Scientist: This site mixes acidic side chains with exposed backbone and a few hydrophobic groups, so a binder must pair up polar atoms while covering nonpolar ones. The target is a UpxY family transcription antiterminator from Odoribacter splanchnicus: MESVFSWYAVYTAARAEKKVKERLDQIGIENYLPLRTEYRVWSDRKKKVSVPLISGYIFVHIKEETFVPVLTTPGVVTFLKEKGKAVAIPAEQIERLRFVENQADEPLEISYEDIPAGTLVEVVRGKLGIFSKCP

The starting nanobody, numbered sequentially along its chain, is: QVKLEESGGGLVQAGRSLRLSCAASEHIFSRYNMGWFRQAPGKERESVAVIFVASGGPSYADSVKGRFTISRDNAKKTLYLQMNSLKPEDTAVYYCAAMDPLTGKATSWGQGTQVTVSS

This is the structural model for those sequences.
């Protein structure tokens, strides 16, 4: 049986999400870092900045053979795990996250509980209300 | 042996456009992630744009997003980089690369093509 590409969530060092994205691109590992636009006052004008939509996480689309290269990338701490194993995220949940990225203007958080394998962790807060809670 | 051959570099005025090409073999286009990298004098080589074989989607460095477009023509076995709104900061040698999606290591590099953007 051949391994297949799957999505995984990767926990990063504090404020290293964009650097990890850059490093993963540098070595050709497919990744997705959802971003939101934040406006900050600078002097007497607003400035747009792009910040991670989900602090501390980036997603990677890899086969099992690529776990070690990801883990050895500077700024990567570990994979999101359930019962000691990296959690494969269904592609449709990544597509739902892309939809939310286009509409979000507030940060989101990943909350962890005993959730079945392959289920994206519950998104707890946002005024948009476009994500449903996990069962 | 994998061969990657870049072309299309040159001297161009700021605000203008260039299109880079990279010819490669068919097995590269079916099996490897491909990308454009650049290196300015005294600096480390950095990724500019990559295209992934699994999804077909691209990823861009922040400094070029919205100005550069990576694409590929499988029939011509050619990778392209369309560079619009060029800035002096874009001056570098540009390299085509093929990257193994399993190991995270570049397997081949082209010889590079110089892009110089005058102000």
């Amino acid at each position: 049986m051949e391994s297949v590409f799957s999505w995984y969530a990767v926990y990063t060092a504090a404020r290293a999400e964009k650097k990890v994205k850059e490093r993963l691109d540098q070595i050709g590992i497919e990744n997705y870092l959802p971003l939101r636009t934040e406006y900050r006052v600078w002097s007497d004008r607003k400035k747009k900045v792009s910040v991670p939509l989900i602090s501390g996480y980036i997603f990677v689309h890899i086969k099992e053979e690529t776990f070690v290269p990801v883990l050895t990338t500077p700024g990567v701490v570990t994979f999101l795990k359930e019962k000691g194993k990296a959690v494969a995220i269904p592609a449709e949940q990544i597509e739902r996250l892309r939809f939310v990225e286009n509409q979000a203007d507030e940060p989101l958080e990943i909350s962890y509980e005993d959730i079945p394998a392959g289920t994206l962790v519950e998104v707890v807060r946002g005024k948009l209300g476009i994500f449903s809670k996990c069962p | 042996q994998v061969k990657l051959e870049e072309s299309g570099g040159g001297l161009v005025q700021a605000g203008r456009s260039l299109r880079l090409s990279c010819a490669a073999s068919e097995h590269i286009f079916s099996r490897y992630n491909m990308g454009w990298f650049r290196q300015a004098p005294g600096k480390e080589r950095e990724s500019v744009a990559v295209i992934f074989v699994a999804s077909g989607g691209p990823s861009y460095a922040d400094s070029v997003k919205g100005r550069f477009t990576i694409s590929r023509d499988n029939a011509k076995k050619t990778l392209y980089l369309q560079m619009n709104s060029l800035k002096p900061e874009d001056t570098a040698v540009y390299y085509c690369a093929a990257m193994d999606p399993l190991t995270g290591k570049a397997t081949s590099w082209g010889q590079g093509t110089q892009v110089t953007v005058s102000s």

Colleague: Every structure and binding effect here comes from computation, not measurement. The nanobody's framework meets target Asp25 and Gln26 on a helix, CDR1 and CDR2 cover the following loop, and CDR3 reaches target Thr66.

Scientist: The first candidate combines V50M, S55Y and P101G. In CDR2, Val50 packs against target Asp25 and Ser55 hydrogen-bonds to Glu30; in CDR3, Pro101 makes a backbone hydrogen bond to target Thr66. Does predicted binding improve or worsen?

Colleague: It worsens greatly, and no reliable pose emerges. Added bulk or a looser CDR3 could be responsible, but the three mutations can't be separated.

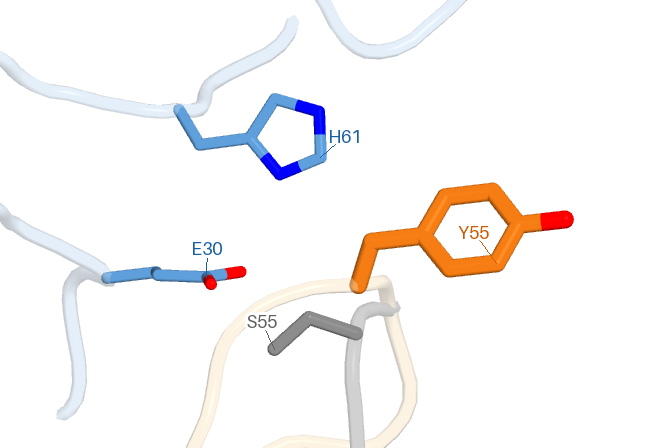
S55Y laid onto the earlier pose near target Glu30 and His61, with the old side chain gray, the new one orange and target residues blue. Dashes in these pictures mark polar contacts in a single prediction; some don't hold up in repeat predictions, and the text doesn't count them.

Scientist: Judge G57A, at a CDR2 glycine with no steady target contact. Does predicted binding drop?

Colleague: No, it climbs, so this becomes the parent sequence. Ala57 only grazes target Glu30, while Pro101 replaces Ala54 against target Phe5. The methyl group may help by restricting the loop's flexibility.

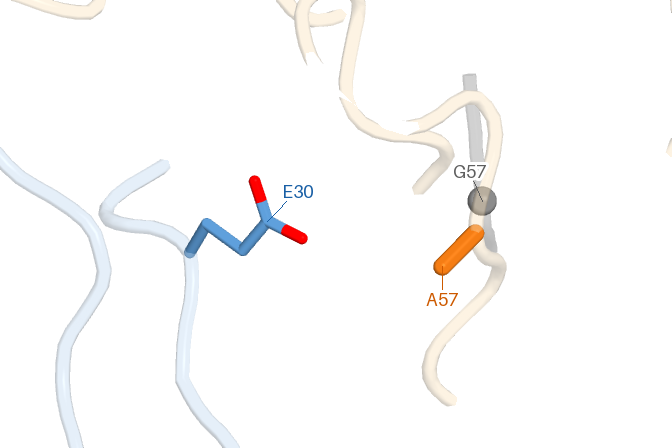
G57A beside target Glu30.

Scientist: Pro101 now touches target Phe5 as well as bonding to Thr66. Is P101L a predicted improvement over the parent sequence?

Colleague: No, it's a large step backward, with no dependable pose. Perhaps this version of the interface needs proline's rigidity or lacks room for leucine.

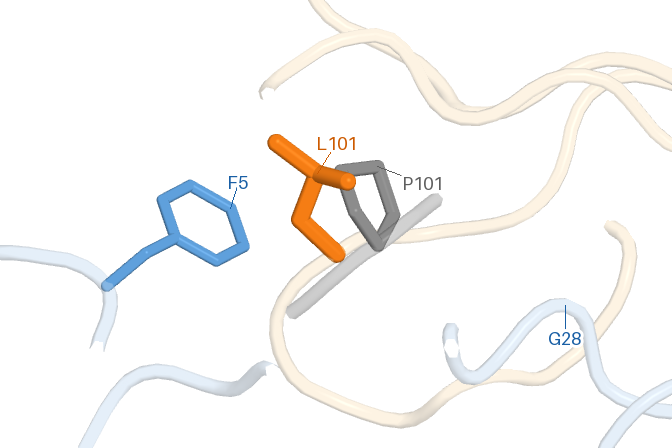
P101L near target Phe5 and Gly28.

Scientist: Take N33S, A54S and L102V together. Asn33 in CDR1 hydrogen-bonds to the target's Gly28 backbone, Ala54 brushes Glu30 and His61, and Leu102 in CDR3 packs against Lys63 with a backbone bond to Thr66. Gain, loss, or wash?

Colleague: A predicted gain, and all three carry forward. Ser33 keeps the bond and also packs against target Gly28, Ser54 touches Phe5 and bonds to Glu30, and Val102 moves to Glu65. Binder Phe52 gains packing on target Asp25 and Gly28, though Pro101 leaves Phe5 and backbone bonds to Gln26 and Lys21 disappear. Smaller residues at 33 and 102 may allow closer seating, but no single mutation can take the credit.

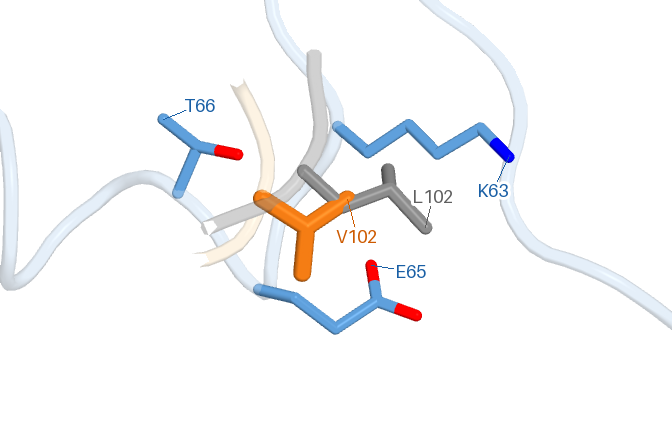
L102V with target Lys63, Glu65 and Thr66.

Scientist: Arg31 in CDR1 has no steady target contact. Does R31T improve or worsen binding?

Colleague: Neither; the prediction looks neutral. Thr31 makes no lasting contact either, so this position probably lies outside the interface. Arg31 stays.

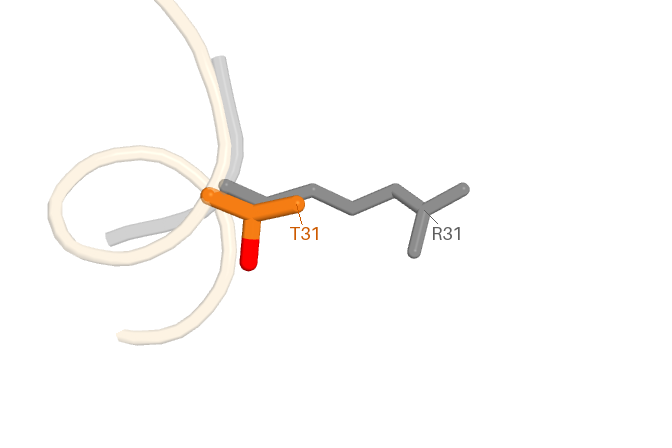
R31T, with no target residue close enough to draw.

Scientist: Judge S54W, where the serine touches target Phe5 and bonds to Glu30. Does predicted binding drop?

Colleague: Yes, it drops. Trp54 still packs against target Phe5 but loses the Glu30 bond. The large ring apparently offers too little to repay the missing hydroxyl.

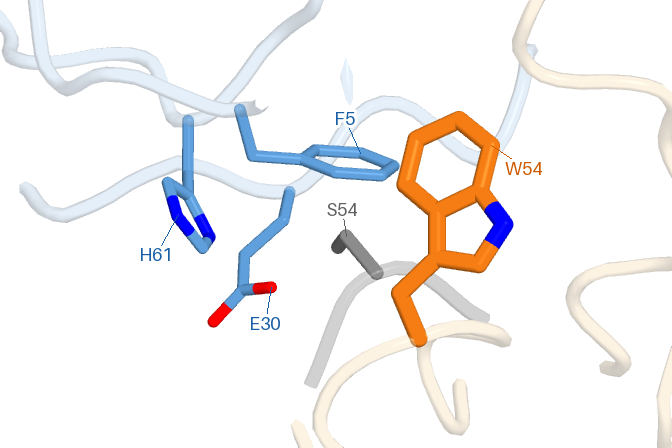
S54W among target Phe5, Glu30 and His61.

Scientist: Phe52 in CDR2 lies across target Asp25, Gly28, Ile29 and Glu30. Is F52Y an improvement?

Colleague: No, it's predicted to be on par, so Phe52 stays. Tyr52 bonds to target Asp25 and still packs against Ile29 and Glu30. Framework Phe37 gains contact with target Asp25 and Ser47 bonds to Glu22, but binder Ser59 loses its Asp25 bond. The gains and losses seem to cancel.

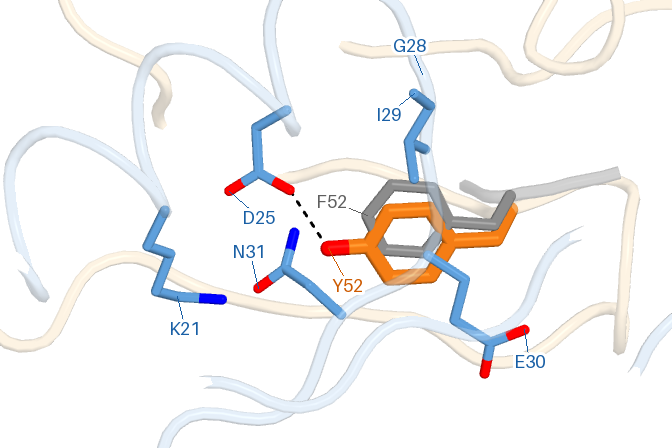
F52Y near target Asp25, Gly28, Ile29 and Glu30.

Scientist: Quick check on S33R, replacing the serine that packs against target Gly28 and bonds to its backbone: gain, loss, or wash?

Colleague: A large predicted loss, with no trustworthy pose. Glycine lets a partner approach closely, and arginine probably cannot fit that narrow space.

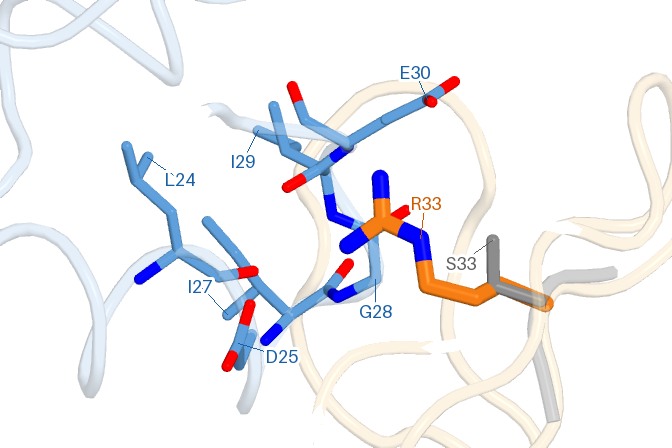
S33R laid onto the earlier pose near target Asp25, Ile27 and Gly28.

Scientist: Consider S33N, S54Y and A57G. Ser33 engages target Gly28, Ser54 engages Phe5 and Glu30, and Ala57 grazes Glu30. Does the trio improve or worsen binding?

Colleague: It worsens it greatly in the prediction. Asn33 keeps only its hydrogen bond, Tyr54 keeps only target Phe5, and Gly57 has no steady contact. Phe52 loses target Asp25 and Gly28, and Pro101 trades its Thr66 bond for Phe5 packing. Renewed framework contacts evidently don't compensate. Two mutations restore starting residues and the third resembles S54W, so the blame may be shared.

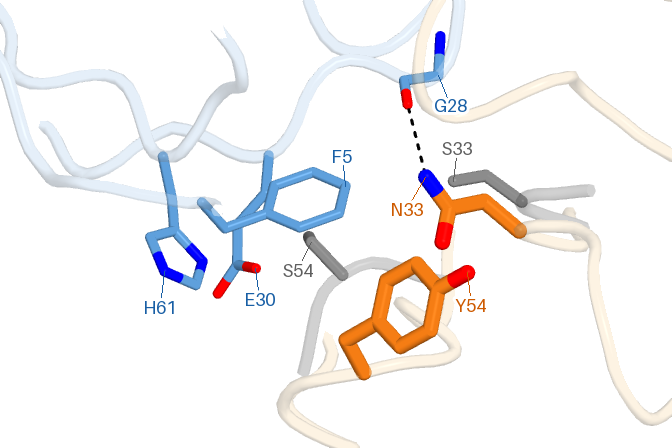
S54Y and S33N with target Phe5, Gly28, Glu30 and His61.

Scientist: Judge V50K, where valine rests against target Asp25. Does predicted binding drop?

Colleague: Yes, steeply, leaving no credible pose. A salt bridge to the aspartate sounds attractive, but a long charged chain may be too costly to bury here.

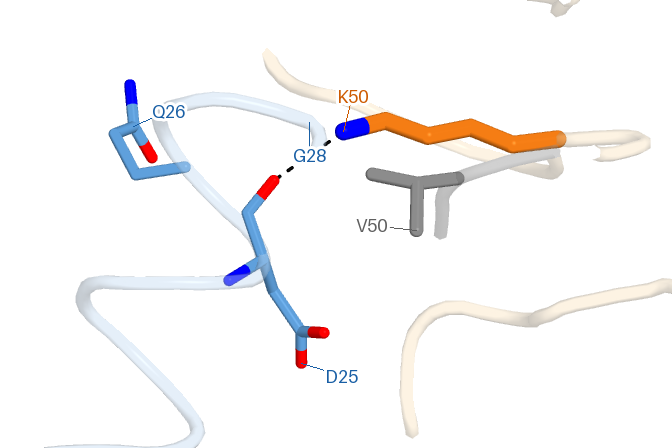
V50K near target Asp25, Gln26 and Gly28.

Scientist: Now F52R, A57I and P101A. Phe52 covers target Asp25 and Gly28 through Glu30, Ala57 brushes Glu30, and Pro101 bonds to Thr66. Is this candidate an improvement?

Colleague: No, it's predicted to be a big step backward, without a settled pose. Losing the aromatic ring is a plausible cause, though the other mutations could contribute.

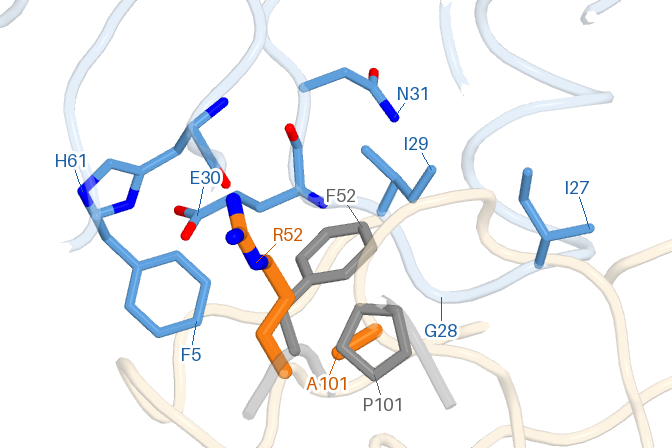
F52R and P101A laid onto the earlier pose near target Phe5, Gly28, Ile29 and Glu30.

Scientist: What about S54P, S59G and V102A? Ser54 meets target Phe5 and Glu30, Ser59 in CDR2 hydrogen-bonds to Lys21 and Asp25, and Val102 packs against Glu65. Gain, loss, or wash?

Colleague: A predicted loss. Pro54 retains only target Phe5, Gly59 loses both bonds, and Ala102 merely skims Glu65, Thr66 and Pro69. Val50's packing and Pro101's bond also go. Removing two hydroxyls and trimming the valine probably weakens several anchors at once.

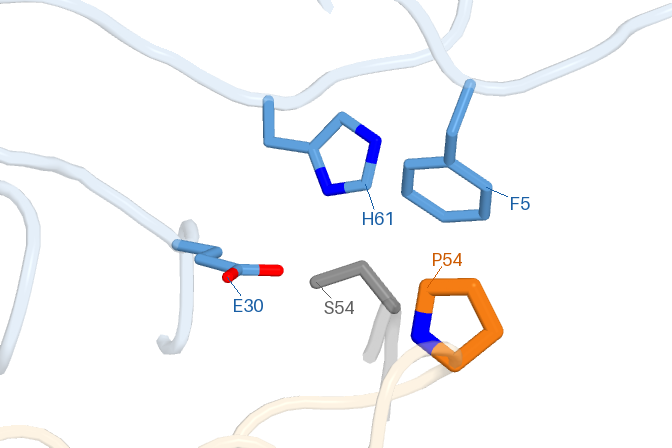
S54P with target Phe5, Glu30 and His61.

Scientist: Back to Ser33, bonded to and resting against target Gly28. Does S33L improve or worsen binding?

Colleague: The prediction worsens sharply, and no convincing pose remains. Leucine adds bulk and has no side-chain hydrogen-bonding group. Alongside S33R, this suggests the position needs something small and polar.

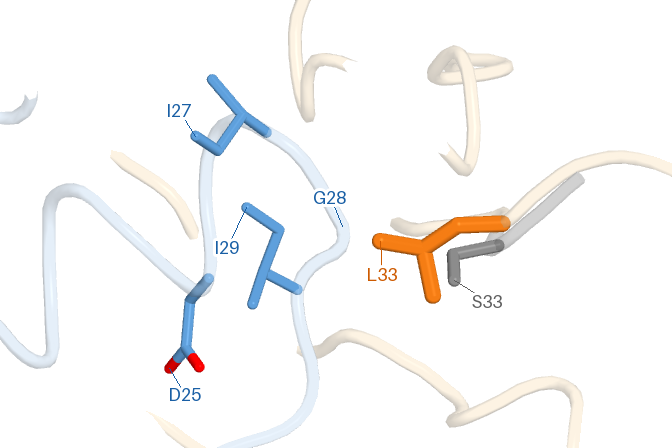
S33L laid onto the earlier pose near target Asp25, Ile27, Gly28 and Ile29.

Scientist: Judge F52P, replacing the ring over target Asp25 and Gly28 through Glu30. Does predicted binding drop?

Colleague: Yes, heavily, with no reliable pose. Proline cannot cover the same surface and may distort the start of CDR2.

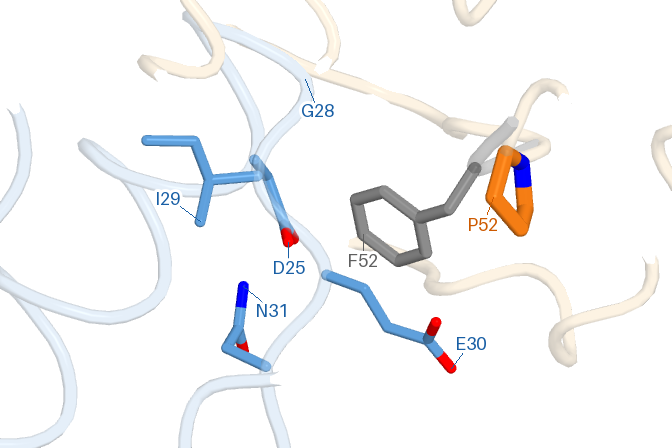
F52P laid onto the earlier pose near target Asp25, Gly28, Ile29 and Glu30.

Scientist: Is F52H, replacing the same phenylalanine over that target loop, an improvement?

Colleague: No, it's a large predicted step backward, again without a dependable pose. Histidine is aromatic but smaller and more polar. Since tyrosine is tolerated, the site seems to want a broad, hydrophobic ring.

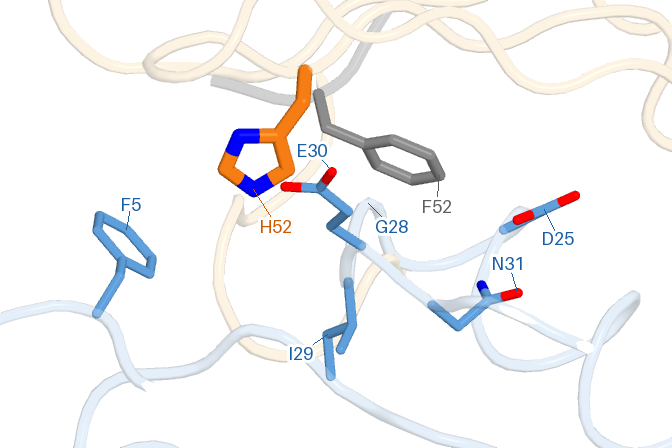
F52H laid onto the earlier pose near target Phe5, Asp25 and Gly28 through Glu30.

Scientist: Take V50R, A57R and G104I. Val50 touches target Asp25, Ala57 grazes Glu30, and Gly104 in CDR3 skims Ile27 and Pro69. Gain, loss, or wash?

Colleague: A large predicted loss, and the pose shifts. Arg50 meets target Gly28, and Ile104 packs against Ile27 and Ile29. Arg57 forms a salt bridge with target Glu95 but presses against the like-charged Arg98. CDR3 picks up target Phe5 and Lys63, yet Ser33 loses Gly28 and Phe37 loses Gln26. The combined bulk probably displaces the nanobody from those anchors.

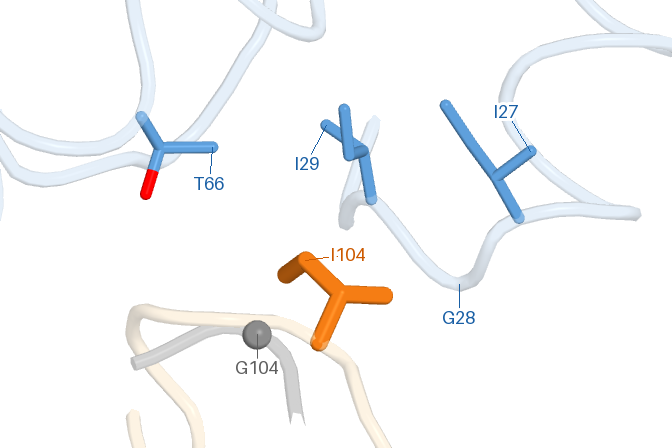
G104I with target Ile27, Gly28, Ile29 and Thr66, the old binder laid onto the new pose.

Scientist: In the current parent sequence, Pro101 contributes its backbone bond to target Thr66. Does P101L improve or worsen binding here?

Colleague: It improves it in the prediction, and becomes the parent sequence. Leu101 keeps that bond and packs against target Phe5, Gly28 and Ile29, although Ser59 loses its Lys21 bond. Leucine appears to fill a hydrophobic patch. The same mutation fares far worse before N33S, A54S and L102V, so something in that set, perhaps the smaller neighbor Val102, may accommodate it.

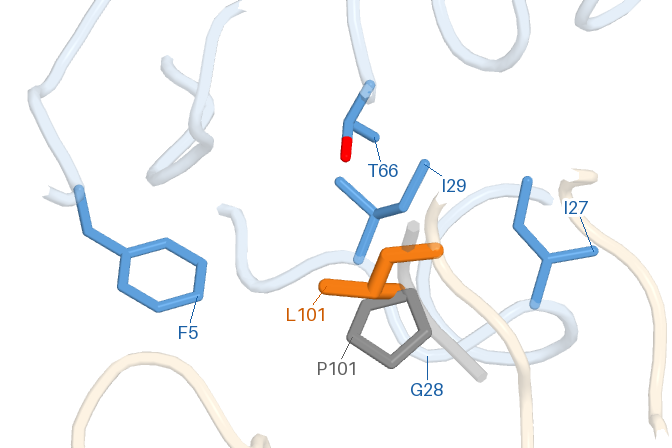
P101L with target Phe5, Ile27, Gly28, Ile29 and Thr66.

Scientist: Judge A57K, where alanine just brushes target Glu30. Does predicted binding drop?

Colleague: No, it holds steady, and Ala57 stays. Lys57 lies near the like-charged target Arg98 and forms no salt bridge. This position is probably open enough to tolerate it.

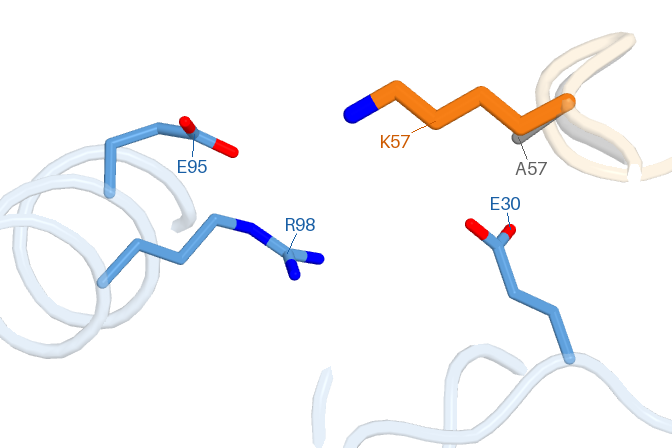
A57K near target Glu30, Glu95 and Arg98.

Scientist: Which design comes out best overall?

Colleague: The one carrying N33S, A54S, G57A, P101L and L102V. Its modelled interface is confident, and its predicted binding is far better than at the start: QVKLEESGGGLVQAGRSLRLSCAASEHIFSRYSMGWFRQAPGKERESVAVIFVSSGAPSYADSVKGRFTISRDNAKKTLYLQMNSLKPEDTAVYYCAAMDLVTGKATSWGQGTQVTVSS

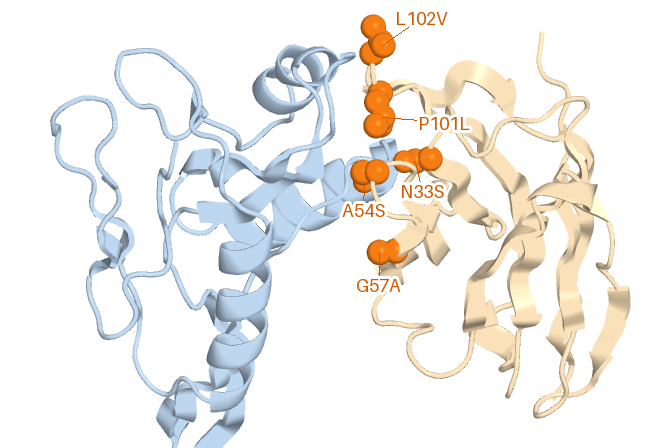
The final complex, with the target pale blue, the binder pale orange and side chains that differ from the start as orange spheres.

Scientist: So what does this target want from a binder?

Colleague: The predictions favor a close fit around the target's Gly28 loop: a small polar residue at binder position 33, phenylalanine or tyrosine at 52, and Met99 against target Ile27 and Gly28. Leucine at 101 covers target Phe5 and Ile29 and keeps the backbone bond to Thr66, but is favored only alongside the set of Ser33, Ser54 and Val102.

Around that core, binder serines 54 and 55 bond to target Glu30 and Ser59 to Asp25, while Phe37 and Ser47 rest against Gln26 and Val102 against Glu65. Alanine is preferred to glycine at binder position 57, and position 31 appears to matter little.

The predictions disfavor bulky residues at binder positions 33 and 54, histidine or proline at 52, and lysine at 50. Although the site is acidic, no candidate that adds a positive charge improves predicted binding; small hydroxyl-bearing side chains appear to suit it better.